Q: The target is a transcriptional regulatory protein from Alphaproteobacteria.

Target sequence: MPNQTRSIESSFAALSDPTRLAVIARLCAGPATVSDLARPFDMALPSFTQHLGVLEKAGLITSRRKGRARHVSLNSEALRAAEDWLAHARREWEARFDRFEAHLARTQQENEDD

Starting minibinder: MSPPERAMRRAGEIMEIYKGILQELLRKLQKGEKVSDEELEEIERKFEEAAEEMEEAAKKLSPAVARLYLTAFSRAFRLFRILKRMLRALQ

In silico complex, binder last:
């Protein structure tokens, strides 16, 4: 069985902050060092590093030290799983509500025809 | 569990509860069962309270998830209003 039970709630919780969303968007263009990722933000490095910790704990990024720099990259599989969950949830609810509306329309038609 | 995780779980619970209410009202409509105005107004108050709760939960969610739940609940509430009119017309 595929291991898709990484917490979707944890993934979306990590993505519920503007700073972390911006980091993910930047990493979609490719890996970067912590220094590169921090540069656009007007915050202290320890505060920025806490954001990376949240993303890493949720499994959305990975990092490795190479020399004096820490390199950060997306976990593409984890991000894809979150995107797939969202798309699936939307399709399921749309289909459910479409069927419900069809039932209402048939019921309304029957009442008018009687 | 973090506040965003709790909010996401709560939003899902709200959706399941109100889906169930819609299904029950539809069954009553199709069977010709009467639903008092008092009961319909109580259910509407519950929908109004849930809408507020969904808005508060959505403030803690990522934009994509917030939009998903807010859109879904708005549609559920709109369907309730249609059902309410139909149930009243049969009484």
């Amino acid at each position: 069985m595929p291991n898709q039970t990484r917490s979707i709630e944890s993934s979306f919780a990590a993505l519920s902050d503007p700073t972390r969303l911006a980091v993910i968007a930047r990493l979609c263009a490719g890996p970067a060092t912590v220094s590169d990722l921090a540069r656009p933000f007007d915050m202290a490095l320890p505060s920025f590093t806490q954001h990376l910790g949240v993303l890493e704990k949720a499994g959305l990024i990975t990092s490795r030290r190479k020399g004096r720099a820490r390199h950060v990259s997306l976990n593409s599989e984890a991000l894809r799983a979150a995107e797939d969950w969202l798309a699936h949830a939307r399709r399921e609810w749309e289909a459910r509500f479409d069927r419900f509306e069809a039932h209402l329309a048939r019921t309304q038609q029957e009442n008018e025809d009687d | 569990m973090s506040p965003p995780e709790r909010a996401m779980r709560r939003a899902g619970e709200i959706m399941e509860i109100y889906k169930g209410i819609l299904q029950e009202l539809l069954r009553k409509l199709q069977k010709g069962e009467k639903v008092s105005d008092e009961e319909l107004e109580e259910i509407e108050r519950k929908f109004e309270e849930a809408a507020e709760e969904m808005e508060e939960a959505a403030k803690k969610l990522s934009p994509a998830v917030a939009r998903l739940y807010l859109t879904a609940f708005s549609r559920a509430f709109r369907l309730f209003r249609i059902l309410k009119r139909m149930l009243r017309a049969l009484q």

A: Every structure and outcome here is a computer prediction, with no lab measurement behind it.

Q: Is the binder swap E5→K expected to keep, gain or lose binding?

A: It is likely to lose a great deal. In helix 1, the binder's E5 rests against target E9, S10 and A13 and hydrogen-bonds to S10. The variant cannot be placed reliably, perhaps because lysine fails to reproduce that bond. The starting design remains the parent sequence, on which the next trial builds.

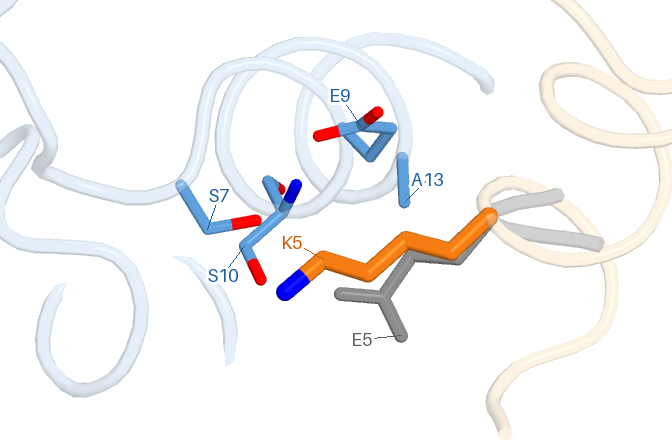
E5→K is overlaid on the parent's pose near target S7, E9, S10 and A13, with the old side chain gray, the new one orange and target residues blue. These views use one predicted model apiece and draw its polar contacts as dashes; the text goes by what most predictions agree on, which may be fewer bonds.

Q: Does L26→F + A76→G bind more tightly than the parent sequence in the predictions?

A: No, it is predicted to bind far less tightly. Binder L26 normally meets target F100 and H103, while A76, in helix 3, meets target F97. No dependable pose emerges. Phenylalanine may crowd its site, or glycine may loosen the helix, but this trial cannot separate the two.

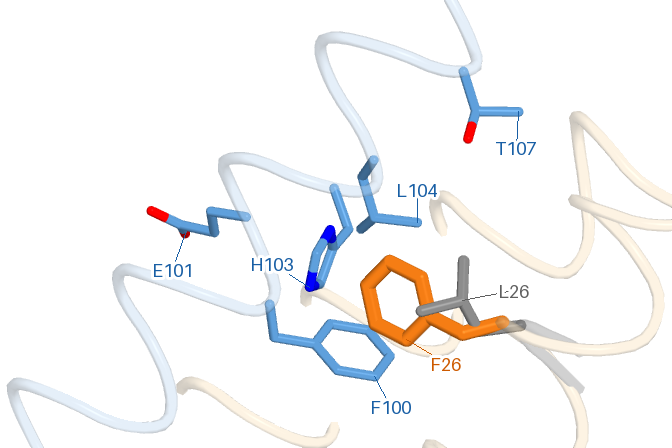
L26→F is overlaid on the parent's pose near target F100, H103 and L104.

Q: What's the verdict on L22→V + L83→F?

A: Unfavourable, with much weaker predicted binding. Both binder leucines touch target F100, and L83 also reaches target L104. The variant's placement is uncertain; shortening one side chain while enlarging the other could spoil the fit around that ring.

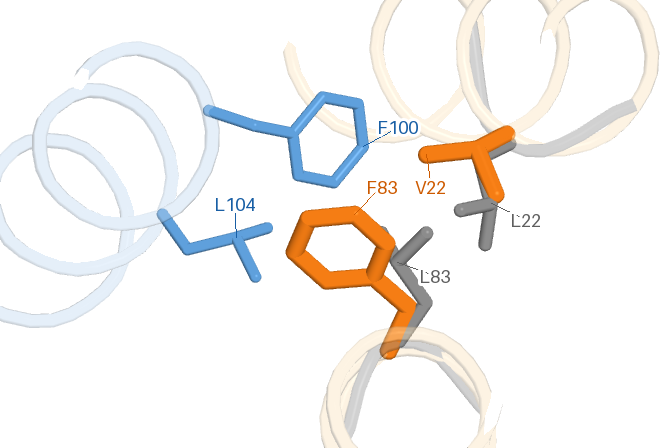
L22→V + L83→F is overlaid on the parent's pose beside target F100 and L104.

Q: Is S2→M worth synthesizing if my goal is tighter binding?

A: No, it is expected to bind worse. S2, in the binder's opening loop, only grazes target A13, and methionine finds no lasting partner. So small a change in contact does not readily explain the loss.

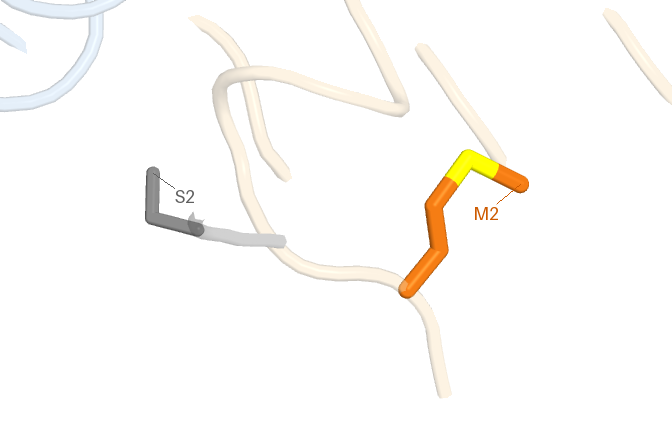
S2→M is shown with the old binder overlaid on the new pose and no target residue close enough to draw.

Q: Should I expect V65→A to keep, gain or lose binding?

A: It is predicted to lose binding. In helix 3, binder V65 sits against target F12, whereas alanine only brushes target F12 and L86. The smaller side chain probably leaves this hydrophobic spot underfilled.

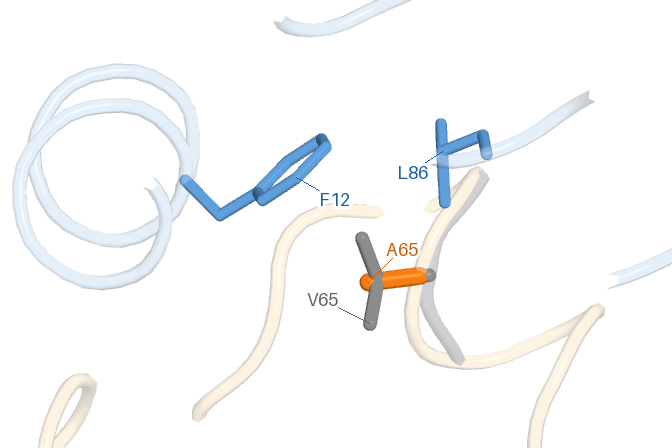
V65→A is shown beside target F12 and L86.

Q: Is V65→F predicted to bind more tightly than the parent sequence?

A: No, far less tightly, and the modelled complex becomes unreliable. An aromatic ring may be too bulky for the space beside target F12. Together with the alanine result, this suggests a site suited to something of valine's size.

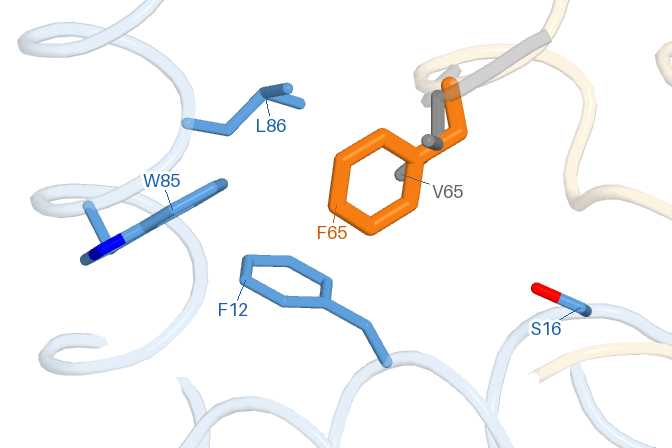
V65→F is shown among target F12, S16, W85 and L86.

Q: What's the verdict on P4→R + Y69→S?

A: Unfavourable: computed binding falls steeply. Binder P4 lies against target A13 and S16, and binder Y69 against target W93. With no trustworthy pose for the variant, the cause could be a long charged residue replacing compact proline, the loss of an aromatic contact, or both.

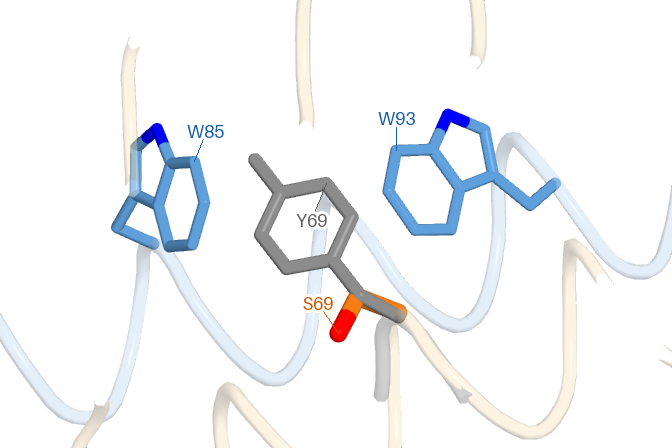
Y69→S is overlaid on the parent's pose near target W85 and W93.

Q: Is Q30→S + A76→F worth making for tighter binding?

A: No, it is expected to bind much worse. Binder Q30 skims target H103 and T107, and binder A76 sits against target F97. The variant has no convincing placement. Both trials that alter A76 fare badly, suggesting that alanine fits well, but each includes a second swap.

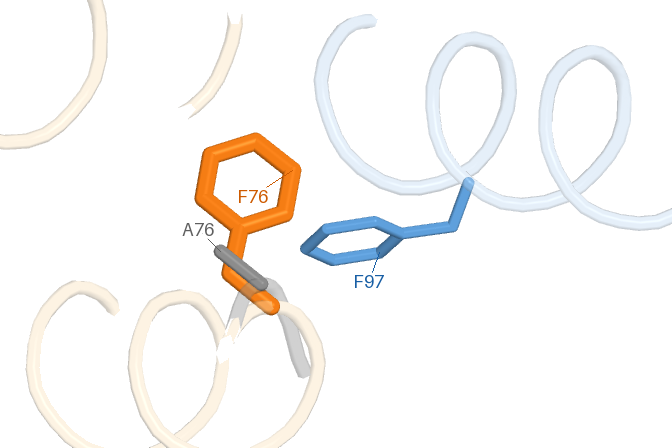
A76→F is shown beside target F97.

Q: Is S62→A expected to keep, gain or lose binding?

A: It is predicted to gain binding. In the loop before helix 3, either residue touches target L15, but alanine's methyl group plausibly suits leucine better than a hydroxyl does. Target L86 now meets binder A64 instead of L68, and binder R9 comes near the like-charged target R6. S62→A joins the parent sequence.

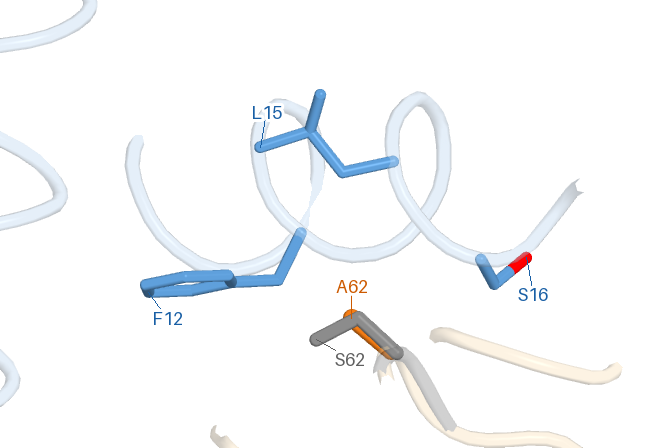
S62→A is shown with target F12, L15 and S16.

Q: Does R9→D + Q30→Y bind more tightly than this parent sequence in the predictions?

A: No, it is predicted to bind less tightly. Binder R9 forms a salt bridge with target E9. Aspartate removes the like-charge pairing with target R6 but puts a negative charge beside that glutamate. Tyrosine loses Q30's faint contacts with target H103 and T107, so either swap could contribute.

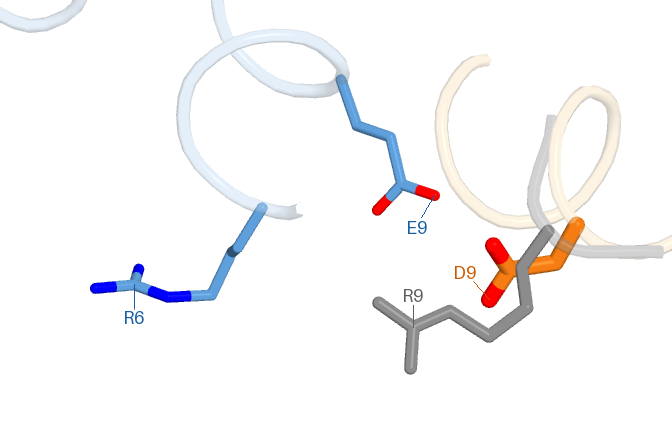
Binder R9→D is shown near target R6 and E9.

Q: What's the verdict on M8→R + L83→V?

A: Unfavourable, with far weaker predicted binding and no reliable pose. Binder M8 nestles against target E9, F12 and W85, and binder L83 against target F100 and L104. Arginine may bury a charge, and valine may fall short of its partners; their shares are unknown.

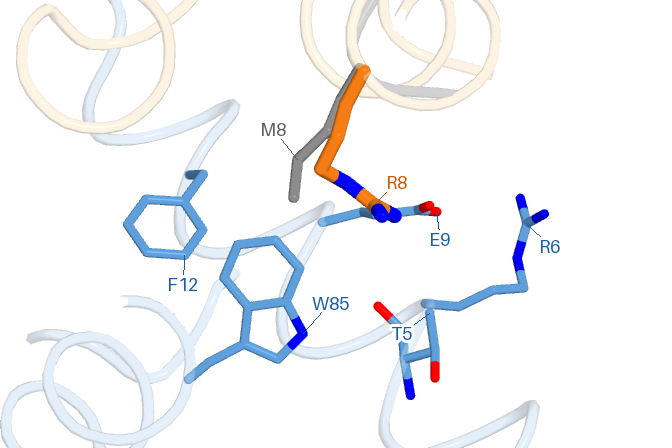
M8→R is overlaid on the parent's pose near target R6, E9, F12 and W85.

Q: Is Q30→Y alone worth synthesizing for tighter binding?

A: No, it is expected to bind worse. The light touch on target H103 and T107 disappears, binder A64 leaves target L86, and binder R9 is no longer near target R6. Since tyrosine hurts by itself, the earlier paired loss cannot be pinned on R9→D.

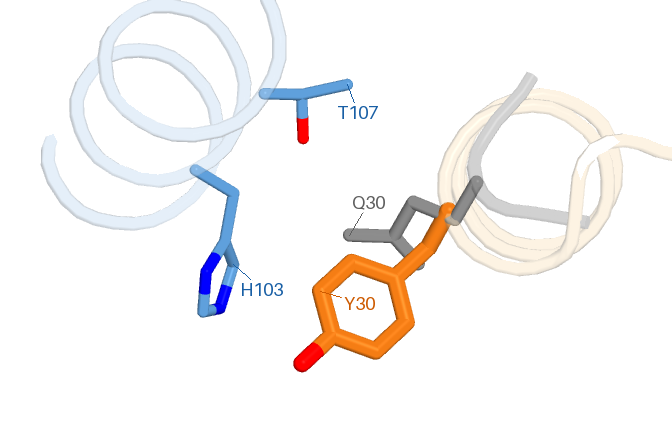
Q30→Y is shown beside target H103 and T107.

Q: Would Q23→K + L79→I be expected to keep, gain or lose binding?

A: It is predicted to keep it. Either residue at binder position 23 just grazes target F100. Isoleucine retains L79's contacts with target F97, F100 and E101, as befits a similar hydrophobe. Binder R9 parts from target R6 and E9 with no evident net cost. The parent sequence stays as it is.

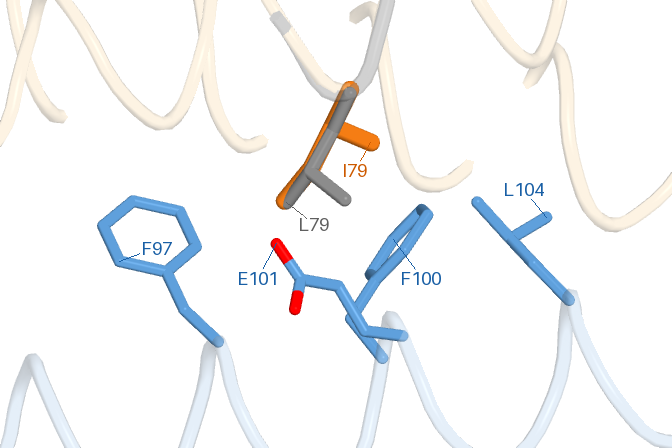
L79→I is shown among target F97, F100, E101 and L104.

Q: Is L22→W modelled as binding more tightly than the parent sequence?

A: No, its predicted binding is far weaker. Binder L22 touches target F100, while tryptophan reaches both F97 and F100. The contacts alone do not explain the drop, though the bulky ring might strain the packing of the helices.

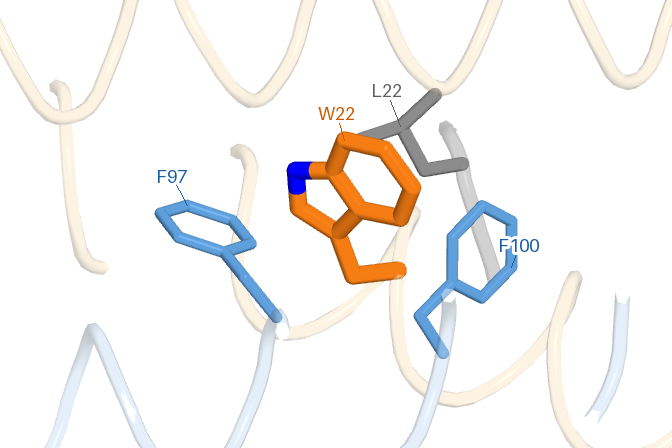
L22→W is shown beside target F97 and F100.

Q: What's the verdict on M1→S + M86→N?

A: Favourable: predicted binding improves. Binder position 1 has no stable target contact either way. Binder M86 lies against target T107 and Q108, whereas asparagine touches Q108 and hydrogen-bonds to it. Binder Q30 gains a hydrogen bond to target T107, binder L26 shifts from target H103 to L104, and binder E5 loses its bond to target S10. Asparagine may suit this polar edge, but neither swap is tested alone. Both join the parent sequence.

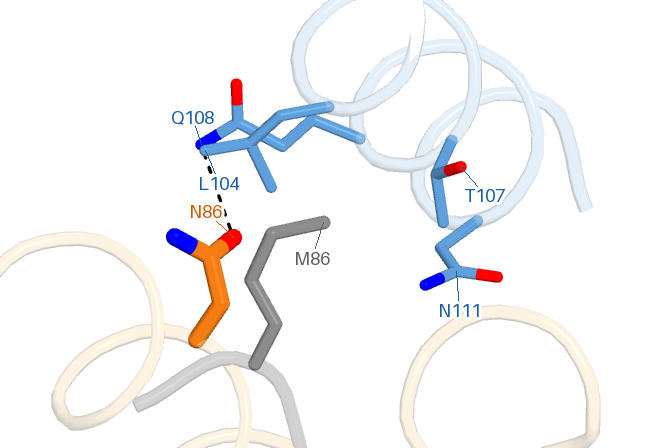
M86→N is shown with target L104, T107, Q108 and N111.

Q: Is R75→V worth making if I want tighter binding?

A: No, it is expected to bind far worse. In helix 3, binder R75 lies against target F97 and forms salt bridges with target D98 and E101. The variant cannot be positioned with confidence, probably because valine has neither the reach nor the charge for that role.

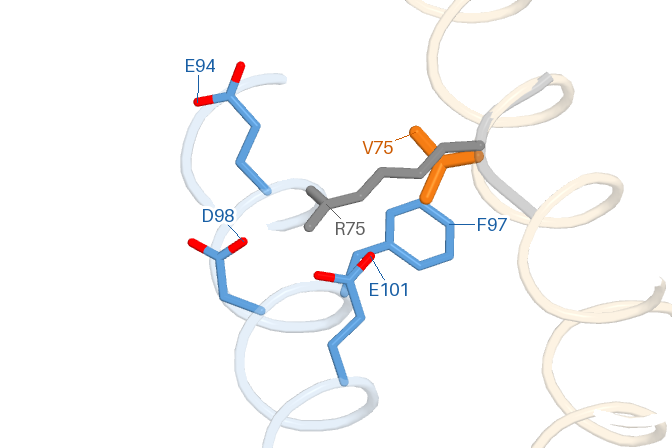
R75→V is overlaid on the parent's pose near target E94, F97, D98 and E101.

Q: Is R9→E expected to keep, gain or lose binding?

A: It is predicted to keep it. The salt bridge to target E9 goes, and the binder's new glutamate has no steady partner. That bridge seems dispensable, perhaps because water competes for it. The swap is not carried forward.

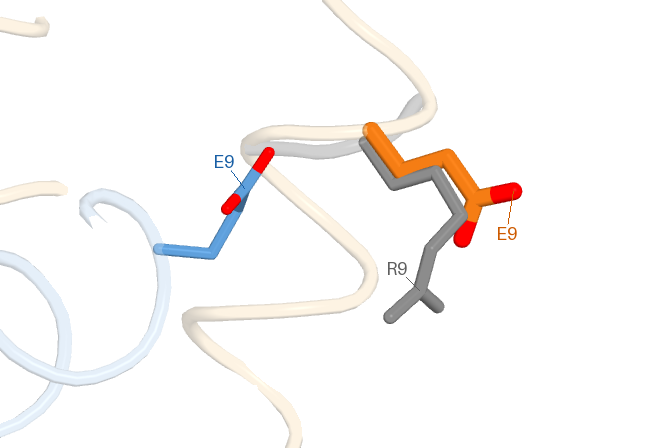
Binder R9→E is shown beside target E9.

Q: Does K19→F bind more tightly than the parent sequence in the predictions?

A: Yes, it is predicted to bind more tightly. Binder K19, in helix 1, has no persistent contact in the parent, while phenylalanine settles against target W93, R96, F97 and F100. Filling this largely aromatic patch probably explains the gain. Target W93 trades binder L68 and Y69 for M15 and E16, binder L68 also leaves target W85, and binder Q23 closes on target F100. K19→F joins the parent sequence.

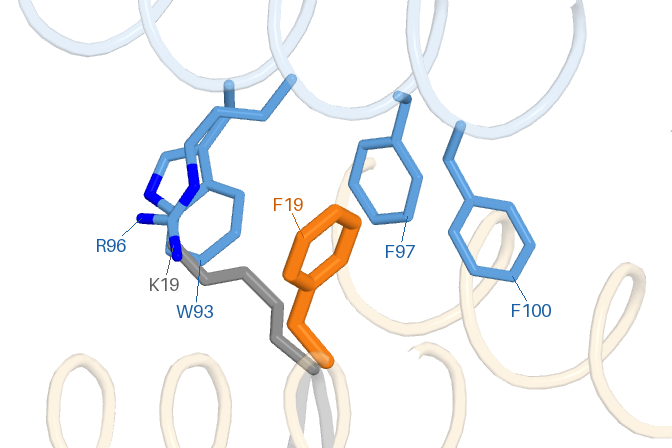
K19→F is shown among target W93, R96, F97 and F100.

Q: What's the verdict on P4→A + Q23→K?

A: Neutral: predicted binding is about unchanged. Alanine keeps P4's contact with target A13 but loses target S16. Lysine keeps Q23's contact with target F100 while bringing a positive charge near target R96. Neither swap is retained.

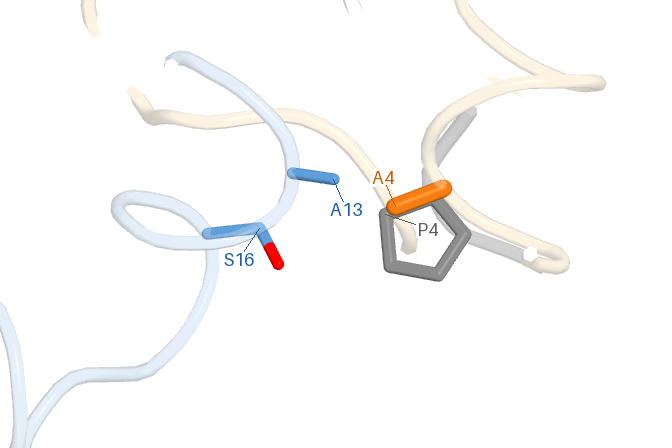
P4→A is shown beside target A13 and S16.

Q: Which design comes out best overall?

A: The one carrying M1→S + K19→F + S62→A + M86→N. Its interface is confidently modelled, and it is predicted to bind far better than the start.

Final sequence: SSPPERAMRRAGEIMEIYFGILQELLRKLQKGEKVSDEELEEIERKFEEAAEEMEEAAKKLAPAVARLYLTAFSRAFRLFRILKRNLRALQ

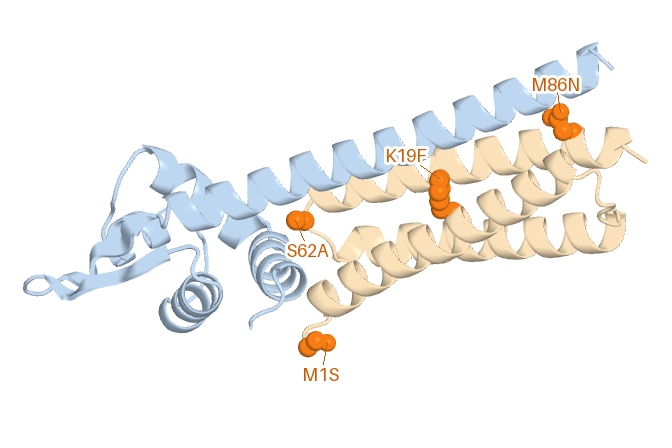
The whole final complex is shown with the target pale blue, the binder pale orange and the side chains that differ from the start as orange spheres.

Q: What does this target want from a binder?

A: The predictions favour hydrophobic cover for target W93, F97 and F100. The binder supplies an aromatic ring at 19, supported by M15, small A76 and leucines at 22, 26, 79 and 83, with isoleucine apparently tolerated at 79. A second patch, around target F12 and L15, takes binder M8, a mid-sized valine at 65 and alanine in preference to serine at 62.

Among polar binder residues, they favour keeping E5 beside target S10, R75 beside target D98 and E101, and Q30 beside target T107. The case for binder N86 is less certain, since it arrives with another swap and its bond to target Q108 is not among the final contacts. Binder position 9 tolerates a change from arginine to glutamate.

On the binder, the predictions argue against tryptophan at 22, tyrosine at 30, alanine or phenylalanine at 65, lysine at 5, valine at 75 and methionine at 2. An added aromatic ring appears to pay where it reaches unused hydrophobic surface, and is best avoided where a smaller side chain already fits.